Antibody replacements against a bacterioferritin-associated ferredoxin

The target is the bacterioferritin-associated ferredoxin from Oceanospirillaceae.

Target sequence: MFVCICENITCSDVRDAVDQGARSVRDLNKELAVGSQCGKCVCAARKVMQEHIAESDFELAVPA

Starting antibody Fv, with heavy (H:) and light (L:) chains each numbered sequentially: VH: EVQLVESGGGLVQPGGSLRLSCAASGFSISNSFIHWVRQSPGKGLEWVARIWVKYGVTRYADSVKGRFTISADTSKNTAYLQMNSLRAEDTAIYYCSRTATRGPPGFAYWGQGTLVTVSS VL: DIQMTQSPILLSASVGDRVTITCRASQDVTYGVAWYQQRTNGSPRLLIYSASRLQSGVPSRFSGSRSGTDFTLTISSLQPEDEADYYCQQGYYLPPTFGAGTKVEIK

All structures and binding outcomes here are computer predictions rather than measurements.

1. The first candidate has asparagine in place of H:Gly103, alanine in place of L:Ser50 and leucine in place of L:Tyr92. The glycine and serine graze target Asp19 and Leu60, respectively, while the tyrosine rests against Arg23 and hydrogen-bonds to it through its backbone. This variant is predicted to perform worse than the starting design, which remains the incumbent. No reliable pose emerges to explain why.

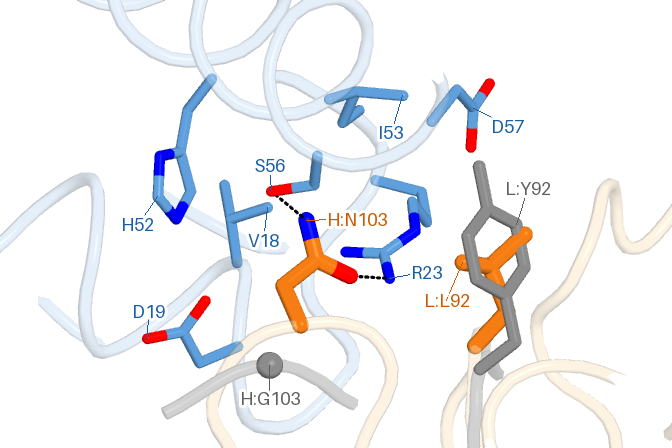
Leucine at L:92 and asparagine at H:103 near target Asp19, Arg23 and Asp57, with old side chains gray, new ones orange and target residues blue. Only one of the repeated predictions is pictured each time, with dashes for its possible hydrogen bonds; only those that persist from model to model count as bonds in the text.

2. Next come phenylalanine in place of H:His35, histidine in place of H:Tyr55, leucine in place of L:Val33 and phenylalanine in place of L:Leu94. H:His35 hydrogen-bonds to target Gln20, H:Tyr55 hydrogen-bonds to Asp13 and touches Leu32, L:Val33 makes no lasting contact, and L:Leu94 brushes Gln20 and Gly21. Together they greatly improve predicted binding, and this candidate becomes the incumbent. H:His55 preserves the tyrosine's contacts, H:Phe35 gives up the Gln20 bond, and L:Phe94 lies against Gly21 with a backbone-to-backbone hydrogen bond. L:Tyr92 also reaches Asp57. Glycine leaves room for a flat ring to approach, which may help, though no replacement is tested alone.

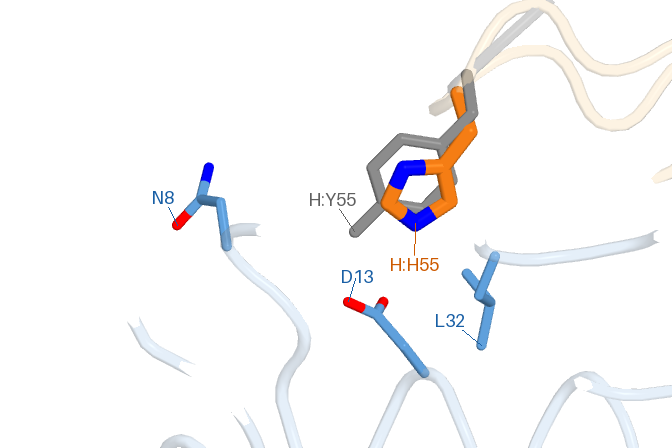
Histidine in place of H:Tyr55, beside target Asp13 and Leu32.

3. This candidate puts leucine in place of both H:Phe33 and H:Thr99, and serine in place of H:Arg102. The phenylalanine contacts target Asp16 and Gln20, the threonine hydrogen-bonds to Gln20, and the arginine skims Asp19. The modelled interaction loses much strength against the incumbent. The pose is uncertain, but removing both a ring and a hydroxyl around Gln20 is a plausible cause.

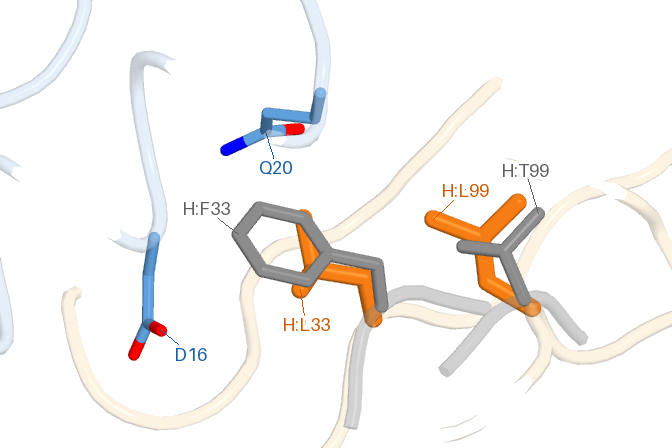
Leucines at H:33 and H:99, with target Asp16 and Gln20.

4. Histidine returns in place of H:Phe35, with lysine in place of H:Thr101 and leucine in place of L:Tyr92. The phenylalanine grazes target Gln20, the threonine has no steady partner, and the tyrosine engages Arg23 and Asp57. The variant is expected to perform far worse than the incumbent. The histidine does not recover its Gln20 bond, L:Leu92 keeps only a nonbonded contact with Arg23, and L:Phe94 leaves Gly21. The light chain's hold may depend on an aromatic ring at L:92.

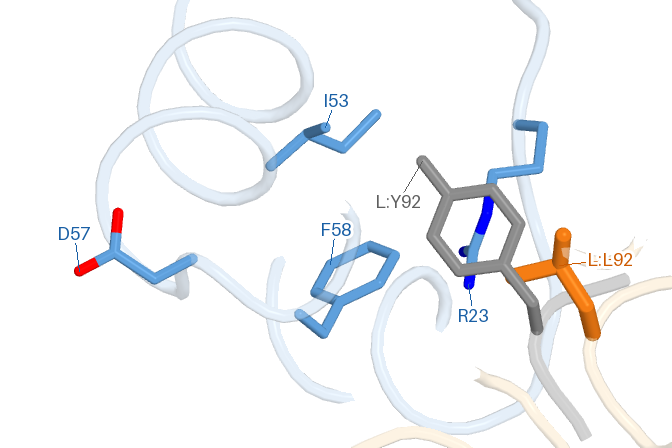
Leucine in place of L:Tyr92, near target Arg23 and Asp57.

5. Here leucine goes in place of H:Arg59, tyrosine in place of H:Thr101, glutamate in place of H:Pro104 and methionine in place of L:Tyr31. The arginine pairs with target Glu31 beside Lys30, the threonine is unengaged, the proline touches Leu60, and the tyrosine covers Leu60 and Ala61. These replacements severely impair predicted binding. No trustworthy pose results, but losing a salt bridge and adding an acid probably suit this acidic surface poorly.

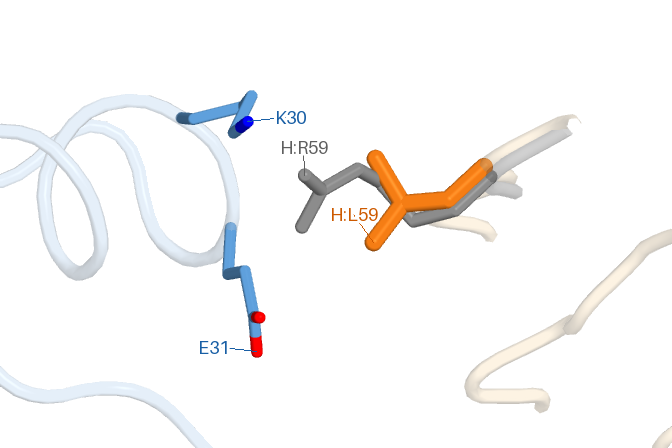
Leucine in place of H:Arg59, by target Lys30 and Glu31.

6. Tyrosine in place of H:Phe33 accompanies asparagine in place of both H:Thr101 and H:Gly103. The phenylalanine spans target Asp16 and Gln20, the threonine has no partner, and the glycine just reaches Asp19. The computed interaction loses strength against the incumbent. H:Asn103 gains hydrogen bonds to Asp19 and Ser56, but H:Tyr33 loses Asp16. The new bonds may not repay the lost contact or the glycine's flexibility.

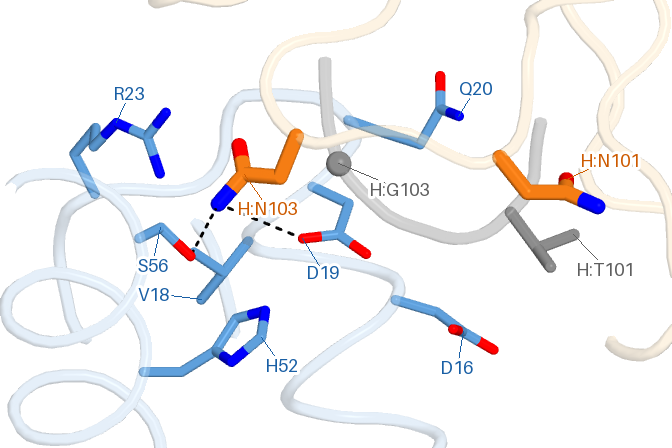
Asparagines at H:101 and H:103, near target Asp19, Gln20 and Ser56.

7. The replacements are threonine in place of H:Arg50, asparagine in place of H:Thr101 and valine in place of L:Ser52. Only the arginine has a steady contact, a salt bridge with target Glu31. Predicted performance falls far below the incumbent's. With no dependable pose, the lost charge pair is the natural suspect, since threonine is short and neutral.

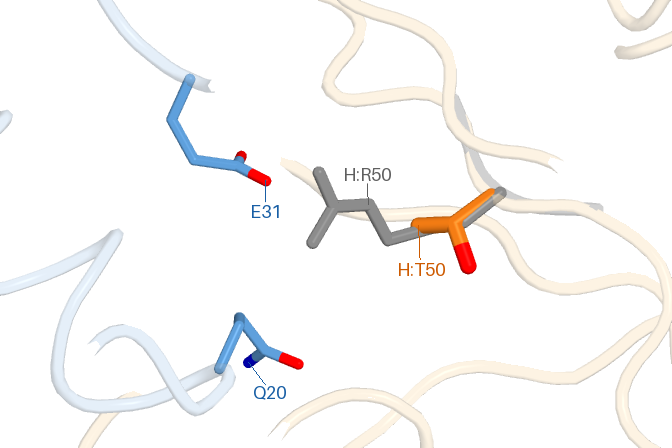
Threonine in place of H:Arg50, with target Gln20 and Glu31.

8. This candidate has lysine in place of H:Thr101, arginine in place of H:Pro105 and glycine in place of L:Ser50. The heavy-chain residues have no lasting partners, and the serine brushes target Leu60. The combination improves predicted binding and becomes the incumbent. H:Lys101 only grazes Asp19 and H:Arg105 makes no steady contact, but L:Thr30 now hydrogen-bonds to Asp57 and L:Arg53 meets Leu60. Added positive charge may attract the acidic target, or the glycine may let the light chain settle closer.

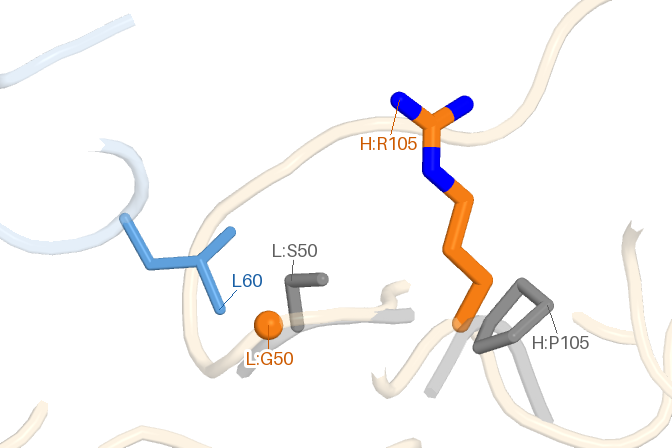
Glycine at L:50 and arginine at H:105, with target Leu60.

9. Leucine goes in place of both H:Pro104 and H:Ala108, and isoleucine in place of L:Val29. Only the proline steadily touches the target, at Leu60. The modelled interaction gains strength, making this the incumbent. H:Leu104 lies against Gln20 and forms a backbone-to-backbone hydrogen bond with Asp19, while H:Gly103 loses its bond to that residue. H:Arg105 now pairs with Asp57 and touches Leu60, despite approaching the like charge of Arg23. Removing proline frees a backbone NH and may let the loop refit, although the other replacements could contribute indirectly.

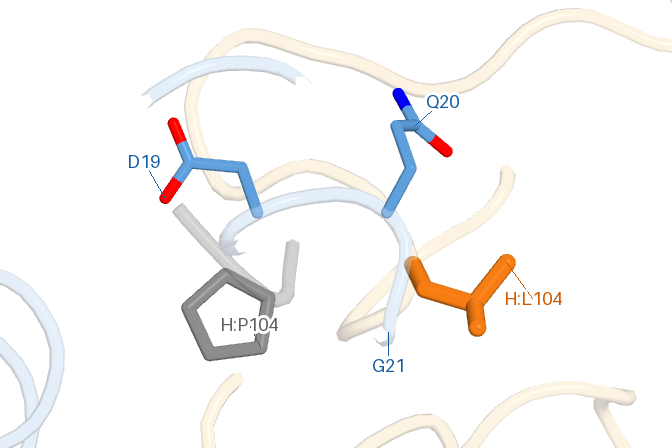
Leucine in place of H:Pro104 near target Asp19 and Gln20, with the old binder overlaid on the new pose.

10. Now tyrosine goes in place of H:Ser32, histidine in place of H:Phe35, proline in place of H:Leu104 and serine in place of L:Gly50. H:Ser32 is unengaged, H:Phe35 grazes target Gln20, H:Leu104 holds Asp19 and Gln20, and L:Gly50 skims Leu60. The variant is predicted to perform far worse than the incumbent. The histidine bonds to Gln20, but the proline scarcely reaches Asp19, and the salt bridges from H:Arg102 to Glu59 and H:Arg105 to Asp57 vanish. This fits the idea that proline constrains the loop unfavorably.

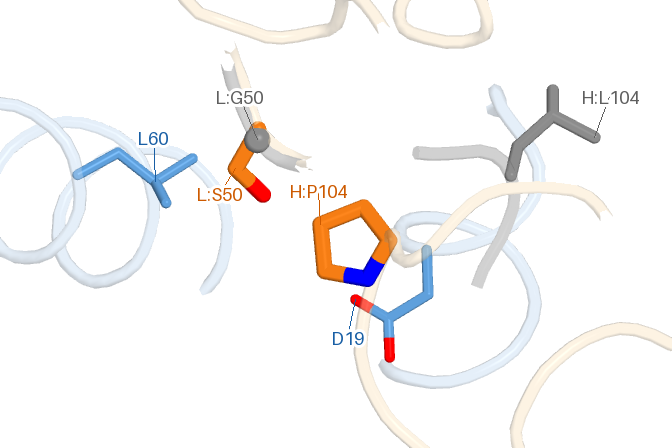
Proline at H:104 and serine at L:50 near target Asp19 and Leu60, with the old binder overlaid on the new pose.

11. The next candidate has arginine in place of H:Lys54, aspartate in place of H:Arg102 and phenylalanine in place of L:Tyr92. The old residues engage target Asp13, Glu59 and Arg23, respectively. These replacements impair predicted binding. H:Arg54 and L:Phe92 preserve their contacts, but H:Asp102 sits against Asp19, and H:Leu104 shifts to Leu60. Repulsion between the aspartates probably contributes, even though H:Lys101 takes over the Glu59 salt bridge.

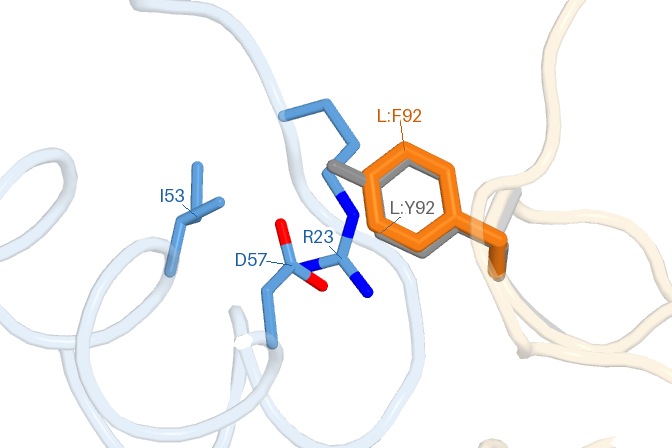
Phenylalanine in place of L:Tyr92, near target Arg23 and Asp57.

12. Lysine in place of H:Phe35 joins valine in place of H:Gly103, glycine in place of H:Arg105 and phenylalanine in place of L:Tyr92. The first two old residues brush target Gln20, the arginine engages Asp57 and Leu60, and the tyrosine holds Arg23. The computed interaction is weaker than the incumbent's. H:Lys35 bonds to Gln20 and H:Gly105 to the Asp19 backbone, but H:Thr99 loses Gln20, and the Asp57 and Glu59 salt bridges disappear. Those losses likely outweigh the gains.

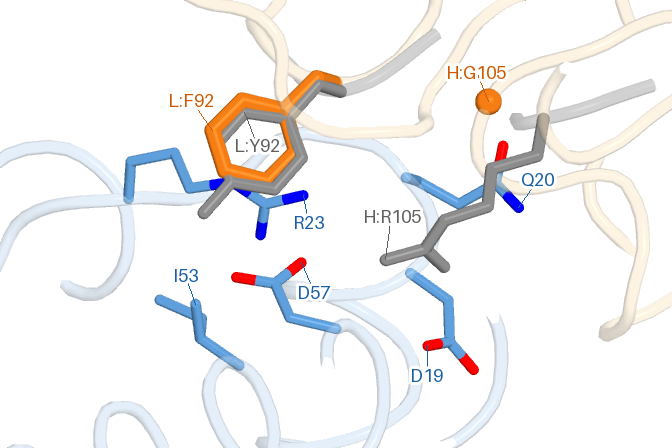
Glycine at H:105 and phenylalanine at L:92 near target Asp19, Arg23 and Asp57, with the old binder overlaid on the new pose.

13. This candidate puts phenylalanine in place of both H:Thr99 and L:Gly50, and lysine in place of L:Thr30. The threonines hydrogen-bond to target Gln20 and Asp57, respectively, and the glycine grazes Leu60. It is expected to perform worse than the incumbent. Each new side chain touches the same partner, but both threonine bonds are gone, and the lysine forms no salt bridge. H:Leu104 also loses its hold and H:Arg105 its Asp57 pairing, suggesting that extra bulk displaces their loop.

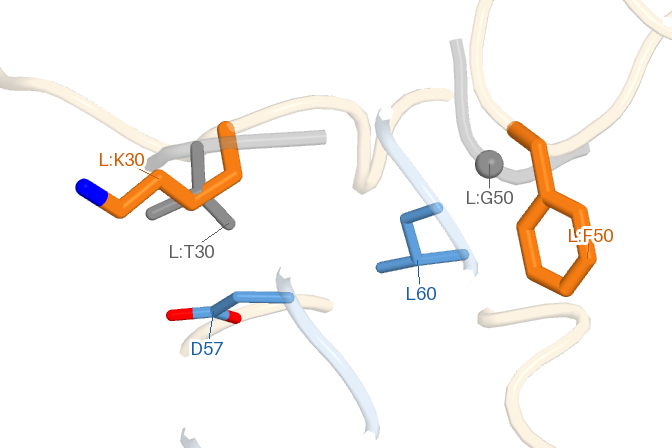
Lysine at L:30 and phenylalanine at L:50, with target Asp57 and Leu60.

14. The replacements are tyrosine in place of H:Phe33, alanine in place of H:Lys54, glutamate in place of L:Tyr31 and aspartate in place of L:Gly50. H:Phe33 contacts target Asp16 and Gln20, H:Lys54 pairs with Asp13, L:Tyr31 covers Leu60 and Ala61, and L:Gly50 skims Leu60. Predicted binding is greatly impaired. The alanine loses Asp13, the tyrosine again misses Asp16, and both new acids meet Leu60. Carboxylates are probably poor neighbors for a hydrophobic residue flanked by acids.

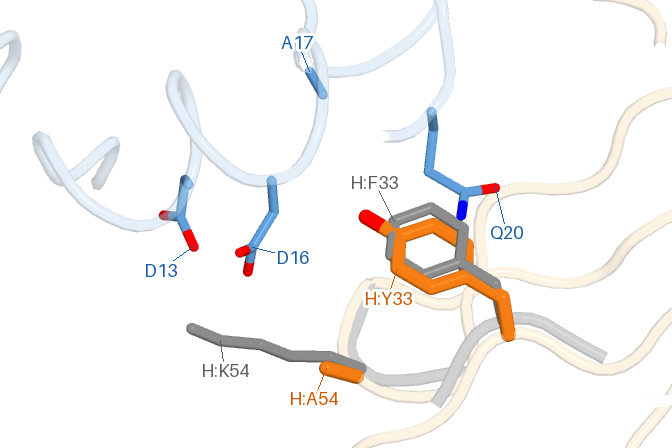
Tyrosine at H:33 and alanine at H:54, near target Asp13, Asp16 and Gln20.

15. Here tyrosine goes in place of H:Phe35, aspartate in place of H:Val57 and tryptophan in place of L:Tyr92. The old residues graze target Gln20, touch Glu31 and hold Arg23, respectively. The modelled interaction loses much strength against the incumbent. H:Tyr35 bonds to Gln20 and L:Trp92 extends to Ile53 and Asp57, but H:Asp57 hardly meets Glu31, and H:Arg105 leaves Leu60. Repulsion from Glu31 may be responsible, or the larger rings may fit poorly.

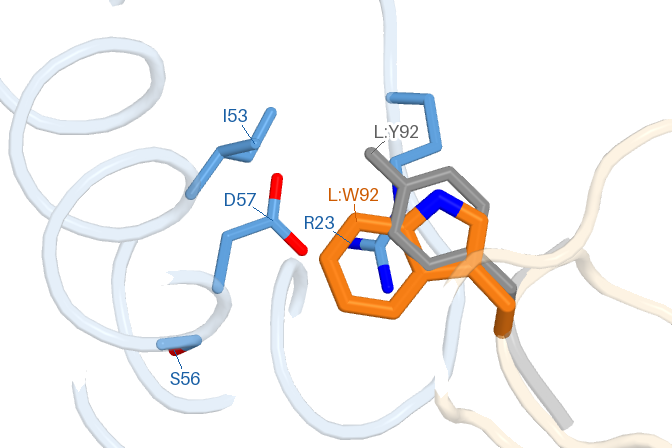
Tryptophan in place of L:Tyr92, among target Arg23, Ile53 and Asp57.

16. Tyrosine in place of H:Thr99 comes with tryptophan in place of both L:Tyr92 and L:Phe94. The old residues hydrogen-bond to target Gln20, Arg23 and Gly21, respectively. The variant is predicted to perform far worse than the incumbent. Both tryptophans keep the backbone bonds, but H:Tyr99 merely touches Gln20. Although H:Arg50 gains Gln20 and H:Lys101 gains Asp16, H:Trp52 leaves Glu31 and H:Arg102 leaves Glu59. The bulkier side chains may push the interface out of register.

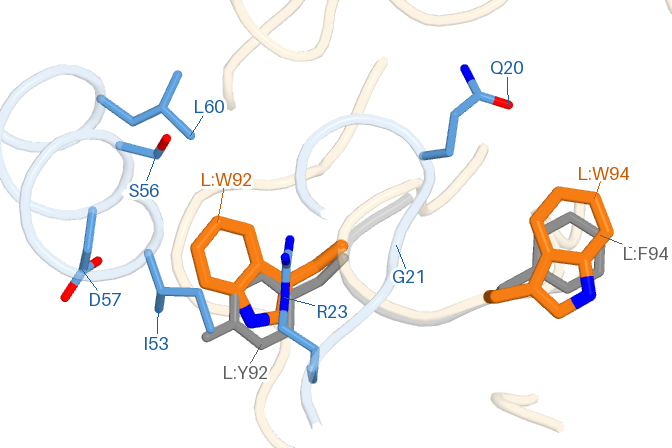
Tryptophans at L:92 and L:94, near target Gly21, Arg23 and Asp57.

17. This candidate has tyrosine in place of both H:Phe33 and H:Lys54, lysine in place of H:Leu104 and phenylalanine in place of L:Arg53. H:Phe33 contacts target Asp16 and Gln20, H:Lys54 pairs with Asp13, H:Leu104 holds Asp19 and Gln20, and L:Arg53 hydrogen-bonds to the backbone of Glu59, Leu60 and Val62. These replacements sharply impair predicted binding. The pose is unresolved, but a phenyl ring cannot supply the arginine's hydrogen bonds, nor tyrosine the lysine's charge.

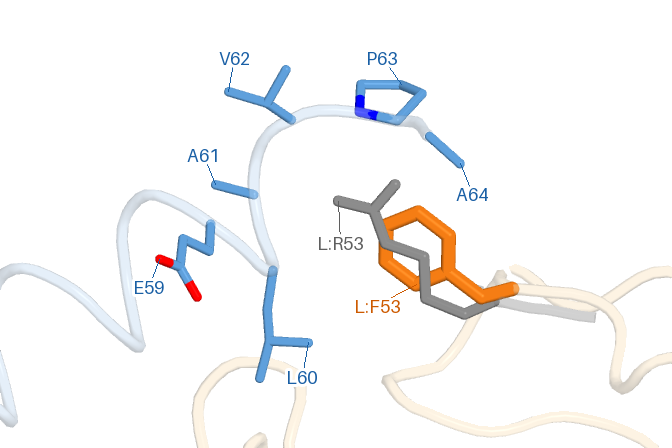
Phenylalanine in place of L:Arg53, beside target Glu59 through Ala64.

The best design overall is candidate 9, which also carries the replacements of candidates 2 and 8. It has a confidently modelled interface and is predicted to bind far better than the starting design.

Final sequence: VH: EVQLVESGGGLVQPGGSLRLSCAASGFSISNSFIFWVRQSPGKGLEWVARIWVKHGVTRYADSVKGRFTISADTSKNTAYLQMNSLRAEDTAIYYCSRTAKRGLRGFLYWGQGTLVTVSS VL: DIQMTQSPILLSASVGDRVTITCRASQDITYGLAWYQQRTNGSPRLLIYGASRLQSGVPSRFSGSRSGTDFTLTISSLQPEDEADYYCQQGYYFPPTFGAGTKVEIK

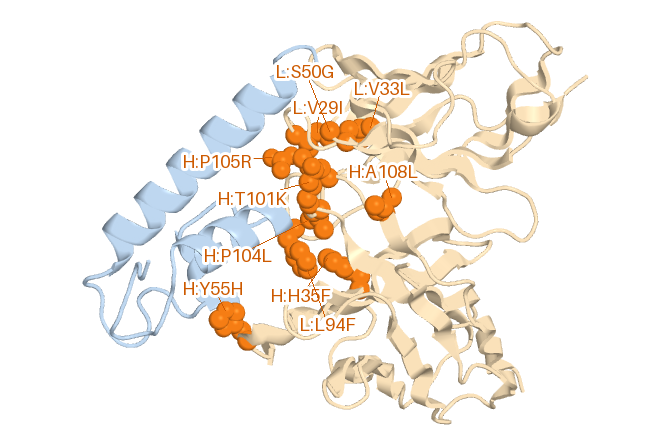
The final complex, with the target pale blue, the binder pale orange and changed side chains as orange spheres.

The predictions favor positive charge facing this target's acids: H:Lys54 at Asp13, H:Arg50 and H:Arg59 at Glu31, H:Arg102 at Glu59 and H:Arg105 at Asp57, with L:Arg53 bonding to the backbone near the C-terminus. They favor rings along the surface: H:Phe33 and H:Trp52 around Asp16, H:His55 by Asp13 and Leu32, L:Tyr92 and L:Tyr93 at Arg23, L:Phe94 at Gly21 and L:Tyr31 at Leu60. Small hydroxyl side chains suit H:99 and L:30, facing Gln20 and Asp57, and leucine is preferred to proline at H:104.

Because replacements come in groups, individual preferences remain inferences. The predictions discourage new acids at the interface, removal of salt bridges, and larger rings at H:33, H:99 or L:92. They also discourage giving up H:Phe35 for a hydrogen bond to Gln20, since every candidate that does so is predicted to bind less well than its incumbent.